# Shaping a minibinder against RecX

The site considered here on RecX, a regulatory protein from Desulfotignum, posed a problem of mixed chemistry. Its helices and loops placed leucines and aromatic rings close beside arginines, so a binder had to cover nonpolar surface without leaving charged groups buried and unpaired.

Target sequence: MSLFDDTPDPQEEKLFQTALRYLAIRPRSVGEMTGYLAKKSQDPAHISTVIDRLKQYRYLNDEEFARIFIENRKRNQPKSKFALTRELRQKGIRSQIISDLLDSYDDMQMAVTALAARYQRWHHLDPETRQKKAFNYLRYRGFNYEAIRFAWEQVAKDADFSG

Starting minibinder, 79 residues: SSELSDEEFEAEVRRVMPKLPKHYQILLIVLLASPKAKEEIRRFLEASAGGIDFEEFYALLERLGADVPGEEFREDLDF

The predicted pose of the binder on its target:
């Protein structure tokens, strides 16, 4: 079946199918895809052509990738704006895209969300140890001291009173 | 008969493809390259005669696609 029979080159078509399988797992940035295809082919022209085809079909789009990535992080173990910026740069996303998408990103609220999702796991610990765990957890997720303190005051206070 | 000719199958795939979210478009294209998966998709479209249940179709594609990742599957499912 020749749904995408735009080229007669069998090696290029094989690489395109390899790229589609990689995309079938989850969305990819152009940087991720380029790095992956470089492991599968030594021909830069084939890689470039496959990337261009994927962009033409809109199966590869860095702005869309970044939006999906950020929304996934917001729902699943939120990180700070700083940490997200680092991750997106590592994926090859342009700085202007990152800046635009994270302009309204609320580190204070995201720290609360991250801590609230994890806090119950430490309910068995003494209060001092629980606080140390919470501060270290949020620090490793890239939050600054003000965001960590804010999240602690919101989550620990509420848990203690509802308890 | 109610079976689809090869031409009718290709036409039905082309008709359905733009109606799918991008993820399922990609998955369908990948699965159509597998003779076994392609045959299961053909049977589904034949049984759906004029009325595709897209929730059942998505479930079929996901089931067939469980074997697609191979070795990359281990650590590459999530961001």
């Amino acid at each position: 079946m020749s749904l995408f029979d735009d080229t007669p080159d069998p090696q290029e078509e094989k690489l395109f199918q390899t790229a589609l399988r990689y995309l079938a797992i989850r969305p990819r940035s152009v940087g991720e895809m380029t790095g992956y295809l470089a492991k599968k082919s030594q021909d830069p022209a084939h890689i470039s052509t496959v990337i261009d085809r994927l962009k033409q079909y809109r199966y590869l789009n860095d702005e869309e990738f970044a939006r999906i990535f950020i929304e996934n992080r917001k729902r699943n173990q939120p990180k700070s704006k700083f940490a997200l910026t680092r991750e997106l740069r590592q994926k090859g996303i342009r700085s202007q895209i990152i800046s635009d998408l994270l302009d309204s990103y609320d580190d204070m609220q995201m720290a609360v969300t991250a801590l609230a999702a994890r806090y119950q796991r430490w309910h068995h610990l003494d209060p001092e140890t629980r606080q140390k765990k919470a501060f270290n957890y949020l620090r490793y997720r890239g939050f600054n001291y003000e965001a960590i303190r804010f999240a602690w005051e919101q989550v620990a206070k509420d848990a203690d009173f509802s308890g | 008969s109610s079976e689809l000719s090869d031409e009718e199958f290709e036409a039905e795939v082309r008709r359905v493809m733009p109606k799918l979210p991008k993820h399922y478009q990609i998955l369908l294209i990948v699965l159509l390259a597998s003779p076994k998966a392609k045959e299961e998709i053909r049977r589904f479209l034949e049984a759906s005669a004029g009325g595709i249940d897209f929730e059942e179709f998505y479930a079929l594609l996901e089931r067939l696609g469980a074997d697609v990742p191979g070795e990359e599957f281990r650590e590459d499912l999530d961001f």

All structures and effects were obtained by computation, not by experiment. Each mutant combined several replacements in the binder and was compared with the running best, from which it was made. Replacements were carried forward only if the mutant improved on it.

## Helix 2 and the C-terminal tail

The first mutant carried K to Y at position 22, I to N at position 29 and D to N at position 78. In predicted binding, it was greatly impaired. The binder's I29, in helix 2, had rested against target F4, L20 and Y59, whereas asparagine reached only L20, suggesting that an amide suited this nonpolar patch poorly. Binder Y22 also lacked the lysine's salt bridge to target E64, and helix 1 lost its hold on target M1.

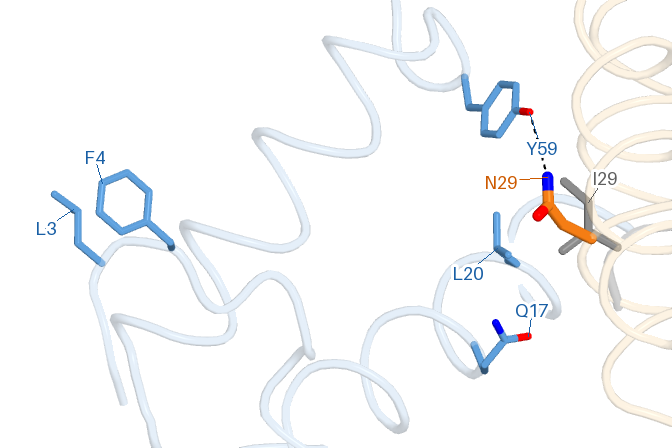
I to N at position 29, with the old side chain gray, the new one orange and target residues, including F4, L20 and Y59, blue. Only one of the repeated predictions is pictured each time, with dashes for its possible hydrogen bonds; the text follows the consensus of the predictions, so the two can differ.

Carrying V to A at position 30, K to Y at position 38 and F to Y at position 79, the binder was predicted to bind far worse than the running best. It could not be placed reliably, so its contacts were unknown. Binder V30 had covered target L20 and R21, and the terminal F79 had nestled among target P27, F65, I68 and F69. Either a smaller side chain at the former site or an added hydroxyl at the latter could have been costly.

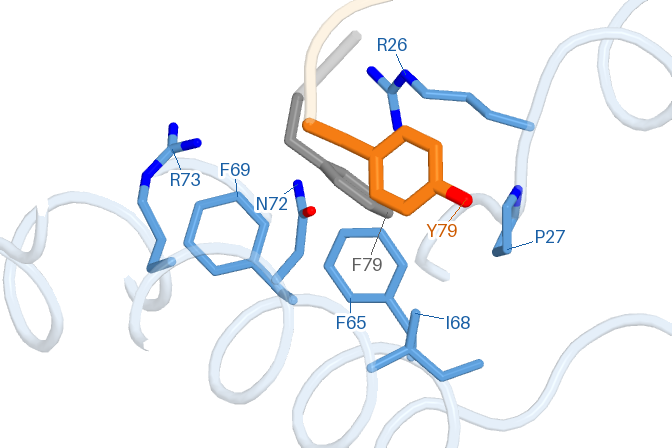
F to Y at position 79, with target P27, F65, I68 and F69.

With M to F at position 17, L to F at position 27 and A to V at position 33, the binder was, relative to the running best, impaired in modelled binding. Binder F17 now lay against target L3 and F4, and binder F27 against target A24. This added packing did not explain the loss, although a new close approach between binder K22 and target R58 may have brought repulsion.

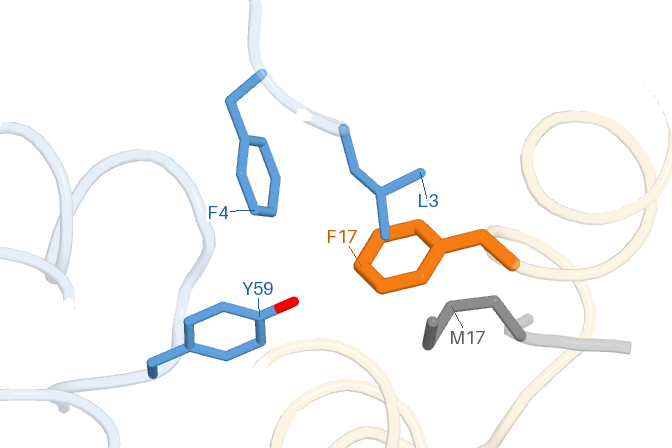
M to F at position 17, with target L3, F4 and Y59.

The mutant with K to F at position 22, P to Y at position 69 and D to Q at position 76 was severely impaired in computed binding. No dependable complex emerged. Binder K22 had paired with target E64, binder P69 had touched target I25, and the tail's D76 had paired with target R26 and R28. Lost charge pairing and added aromatic bulk were both plausible causes.

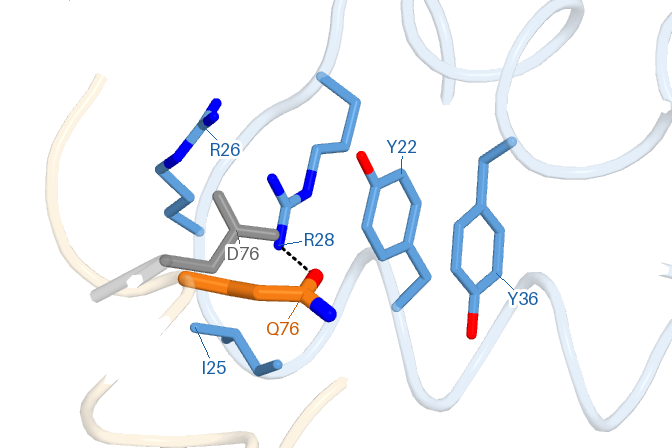
D to Q at position 76, with target I25, R26 and R28.

Carrying E to Q at position 72, D to V at position 76 and F to T at position 79, the binder was expected to bind much worse than the running best. Its position on the target became uncertain. The tail had given up both the acids that paired with target K40, R26 and R28 and the ring that met target F65 and F69, probably too much to lose together.

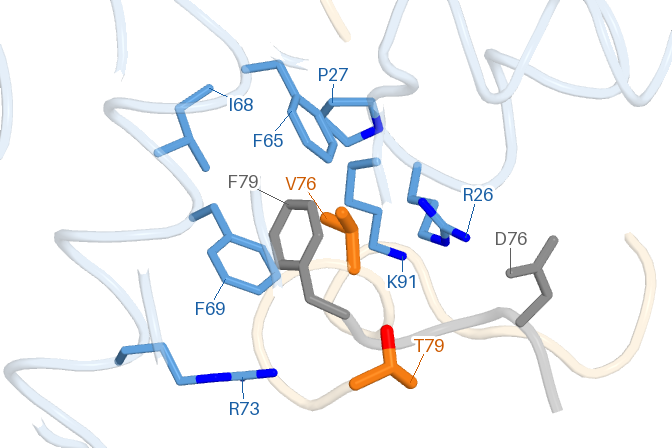
F to T at position 79 and D to V at position 76, with target R26, F65, I68 and F69.

With H to Q at position 23, I to L at position 29 and D to H at position 78, the binder was improved in predicted binding and became the running best. Binder L29 met target F4, L20 and Y59 just as isoleucine had, while the other new residues made little or no contact. Leucine, which branches farther from the backbone, may have fitted the patch or the helix better, but the contacts did not settle the cause.

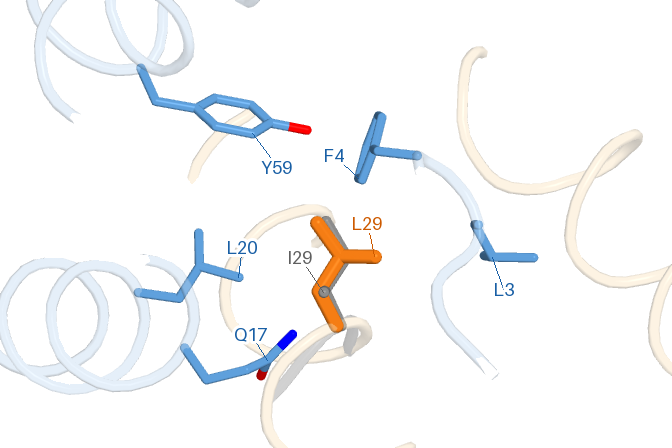
I to L at position 29, with target F4, L20 and Y59.

## Along the target helix from Q17 to I25

The mutant with L to M at position 27, A to E at position 33 and G to M at position 65 was essentially unchanged in modelled binding. Binder E33 reached target Q17, binder M65 met target A24, and binder Q23 formed hydrogen bonds to the target backbone at L23 and A24. More contact did not, in this case, make a better design.

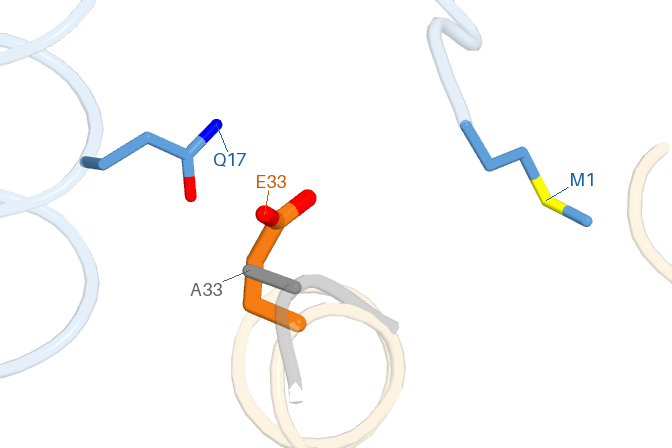
A to E at position 33, with target M1 and Q17.

Carrying I to G at position 26, L to Q at position 77 and F to L at position 79, the binder was predicted to bind far worse than the running best. No trustworthy arrangement was found. Binder I26 had sat among target L20, L23, A24 and Y59. Glycine would leave that space empty and could loosen helix 2, although the tail replacements may also have contributed.

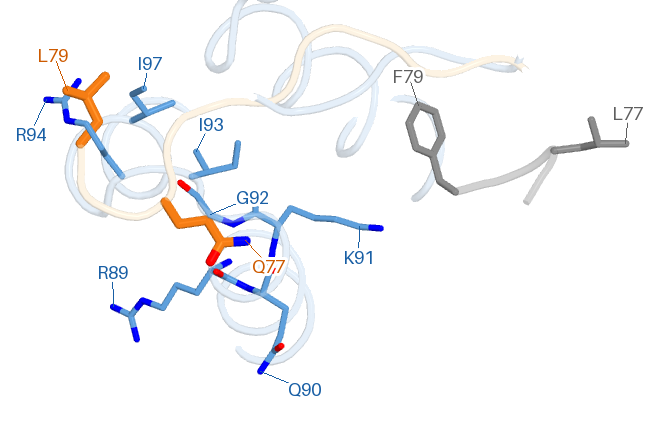
F to L at position 79 and L to Q at position 77, with the mutant laid onto the earlier design's pose and target R89, Q90, K91 and R94 drawn.

With I to A at position 26, D to N at position 76 and F to A at position 79, the binder was, against the running best, greatly impaired in computed binding. Its placement was again unresolved. A methyl group could probably fill neither the space beside target L20 and Y59 nor that beside target F65 and F69, and asparagine lacked the charge that had paired with target R26 and R28.

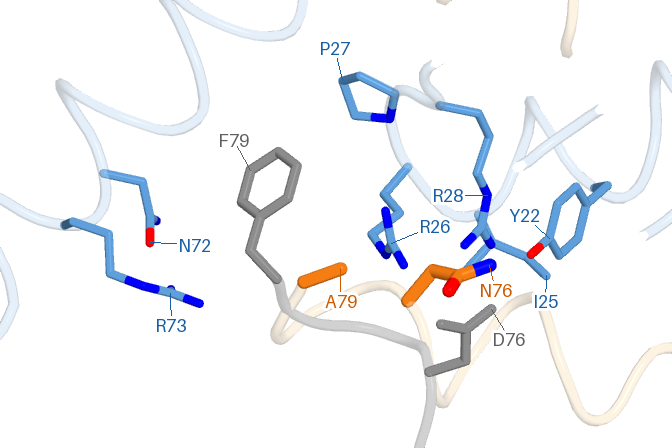
F to A at position 79 and D to N at position 76, with the mutant laid onto the earlier design's pose and target R26, P27, R28 and N72 drawn.

## The target's N terminus and neighbouring helix

The mutant with E to Y at position 10, L to I at position 29 and E to K at position 72 was strongly impaired in predicted binding. The restored isoleucine kept leucine's partners, so its contacts offered no explanation. Charge reversal at binder position 72 removed a salt bridge to target K40, while in helix 1, Y10 only grazed target M1 and binder R14 no longer lay against target L3. These losses may have added up.

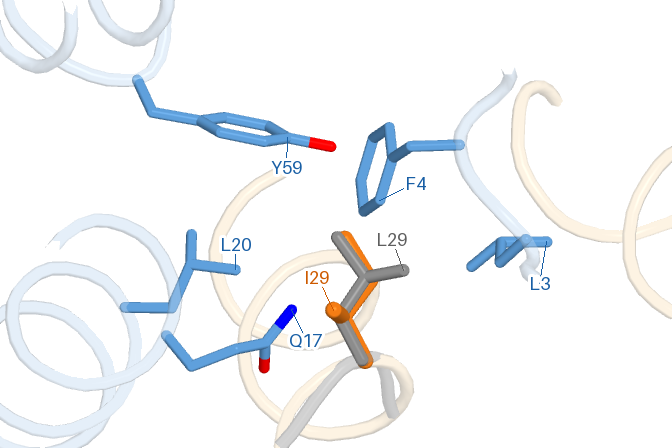
L to I at position 29, with target F4, L20 and Y59.

Carrying M to L at position 17, A to E at position 33 and P to L at position 69, the binder was predicted to bind better than the running best, and took its place. Binder E33 lay against target M1 and Q17, and L69 in helix 4 met target R21, whereas proline had met target I25. Binder L17 made no lasting contact, but nearby R14 gained a hydrogen bond to the backbone of target L3. These gains apparently outweighed losses that included the bonds from binder D76 to target R26. No replacement could be credited alone, and E33 had already appeared in a mutant that brought no benefit.

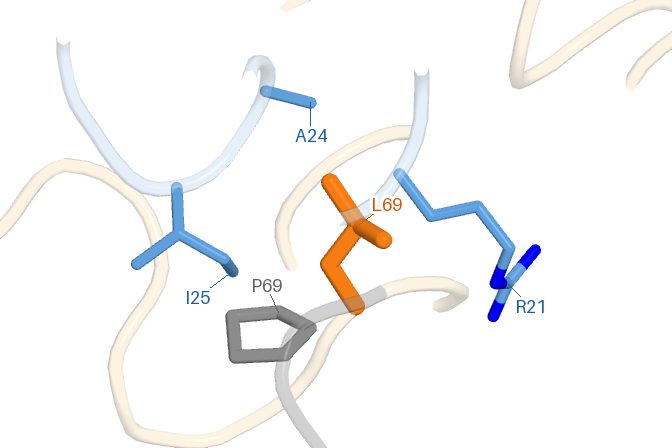
P to L at position 69, with target R21, A24 and I25.

With R to W at position 14, K to D at position 22 and V to Y at position 30, the binder was, relative to the new running best, severely impaired in modelled binding. It had no credible placement. Binder R14 had bonded to the target backbone at S2 and L3 and paired with target D5, a network that tryptophan was unlikely to reproduce. The aspartate may also have repelled target E64, and tyrosine may have been too large beside target L20 and R21.

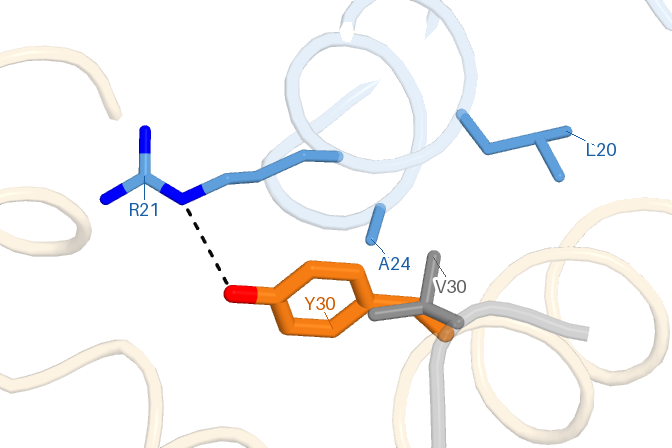
V to Y at position 30, with target L20, R21 and A24.

## The tail beside target R26

The mutant with E to A at position 7, D to Q at position 76 and L to R at position 77 was about unchanged in computed binding. Neither acid had a persistent target partner in the running best, which may have made both dispensable. Position 77 exchanged contacts with target R26 and N72 for a hydrogen bond to the backbone of target A24.

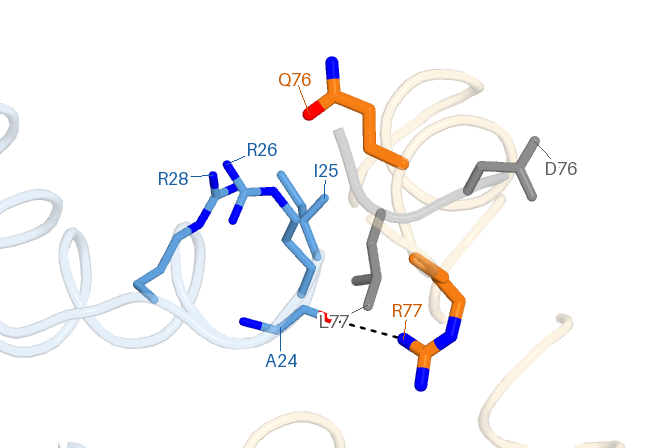
L to R at position 77 and D to Q at position 76, with the old binder laid onto the new pose and target A24, I25, R26 and R28 drawn.

Carrying E to Q at position 33, K to A at position 38 and L to R at position 77, the binder was expected to bind much like the running best. Binder Q33 still met target Q17, position 38 stayed out of the interface, and binder R77 merely brushed target I25 and R26. Neither the charge at position 33 nor the leucine at position 77 seemed essential.

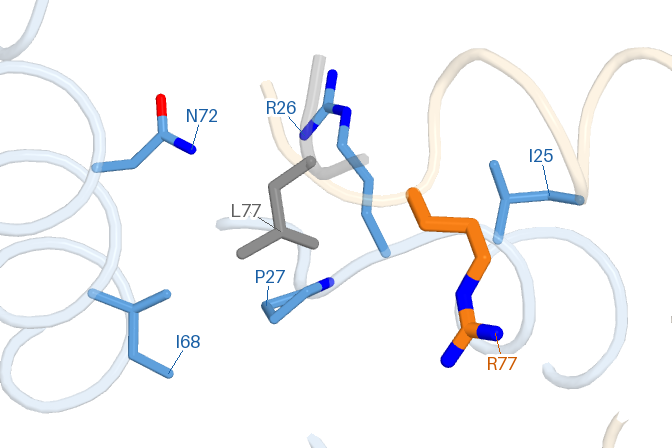
L to R at position 77, with target I25, R26 and N72.

With V to I at position 13, L to A at position 69 and F to I at position 79, the binder was roughly level with the running best in predicted binding. Binder I79 kept the contacts with target F65, I68 and F69, suggesting that a large aliphatic group could stand in for the ring. Binder A69 no longer reached target R21, a loss perhaps offset as binder I13 reached target M1 and binder D76 rejoined target R26.

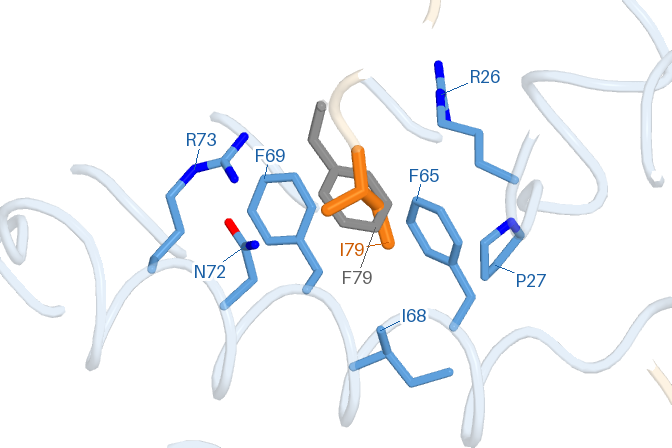
F to I at position 79, with target P27, F65, I68 and F69.

## The faces of helices 1 and 2

The mutant with V to L at position 13, F to Y at position 73 and R to E at position 74 was little changed in modelled binding. Binder L13 touched target M1 as well as L3, while the two loop positions stayed peripheral. Binder D76 regained salt bridges to target R26 and R28, without evident net benefit.

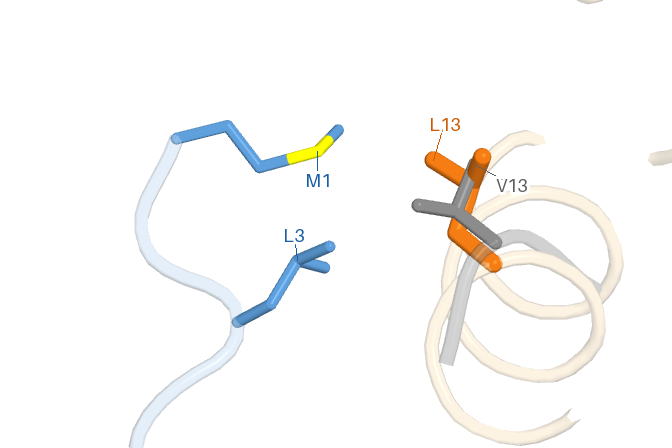
V to L at position 13, with target M1 and L3.

Carrying K to P at position 22, E to Q at position 33 and K to E at position 36, the binder was predicted to bind about as well as the running best. Binder P22 only skimmed target R58 and Y59, against which lysine had rested. Binder Q33 retained target Q17, and position 36 had no regular partner. The lysine thus appeared dispensable here, and proline was perhaps tolerated because it lay near the start of helix 2.

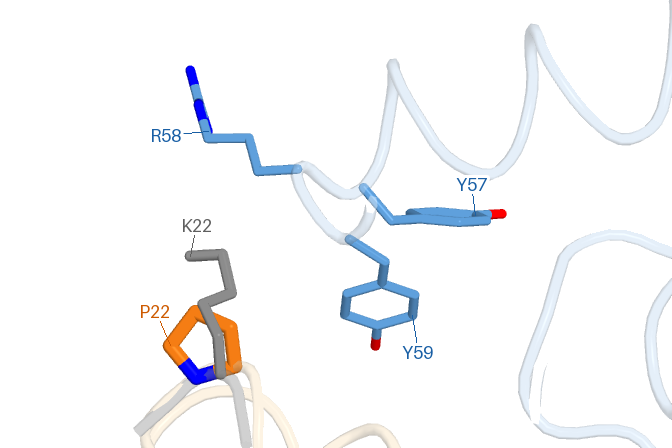
K to P at position 22, with target Y57, R58 and Y59.

With E to I at position 10, L to I at position 17 and V to E at position 30, the binder was, relative to the running best, greatly impaired in computed binding. The complex could not be modelled with confidence. Positions 10 and 17 had made little or no contact, so suspicion fell on position 30, where burying a carboxylate against target L20 would probably be costly even with target R21 nearby.

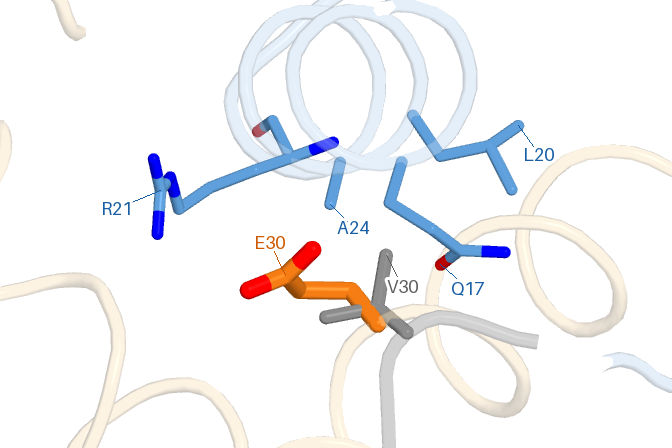
V to E at position 30, with target Q17, L20, R21 and A24.

## The whole interface

The best design overall was the eleventh mutant, predicted to bind far better than the start through a confidently modelled interface. It combined Q23, L29 and H78 from the sixth mutant with L17, E33 and L69.

Final sequence: SSELSDEEFEAEVRRVLPKLPKQYQILLLVLLESPKAKEEIRRFLEASAGGIDFEEFYALLERLGADVLGEEFREDLHF

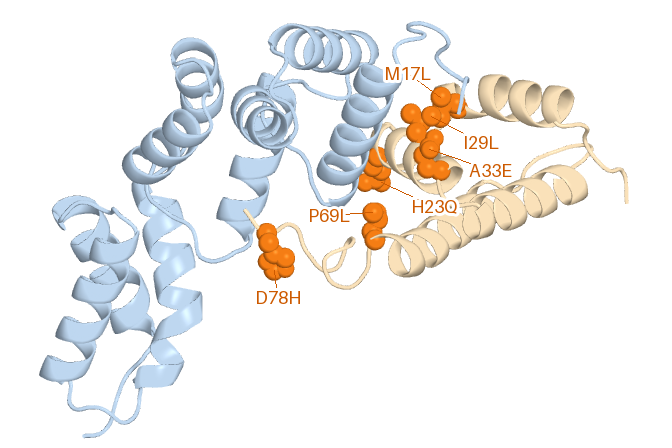
The final complex, with the target pale blue, the binder pale orange and side chains that differ from the start shown as orange spheres.

The predictions favored a nonpolar face on helix 2, with binder I26, L29 and V30 gathered around target L20 and extending to target F4, A24 and Y59. They also favored a large hydrophobic residue, phenylalanine or isoleucine, at position 79 against target F65, I68 and F69. Polar support came from binder R14 at the target's N terminus and from binder Q25, never varied, which formed a hydrogen bond to target Y59. Binder positions 13, 22, 33, 69, 76 and 77 each accepted at least one alternative.

Because replacements always came in groups, the things to avoid remained inferences: a very small side chain at position 26, a polar one at 29, a smaller, much bulkier or charged one at 30, a small or hydroxyl-bearing one at 79, and loss of the arginine at 14. Overall, the predictions favored hydrophobic side chains of matching size at the central positions over extra bulk or more salt bridges at the rim.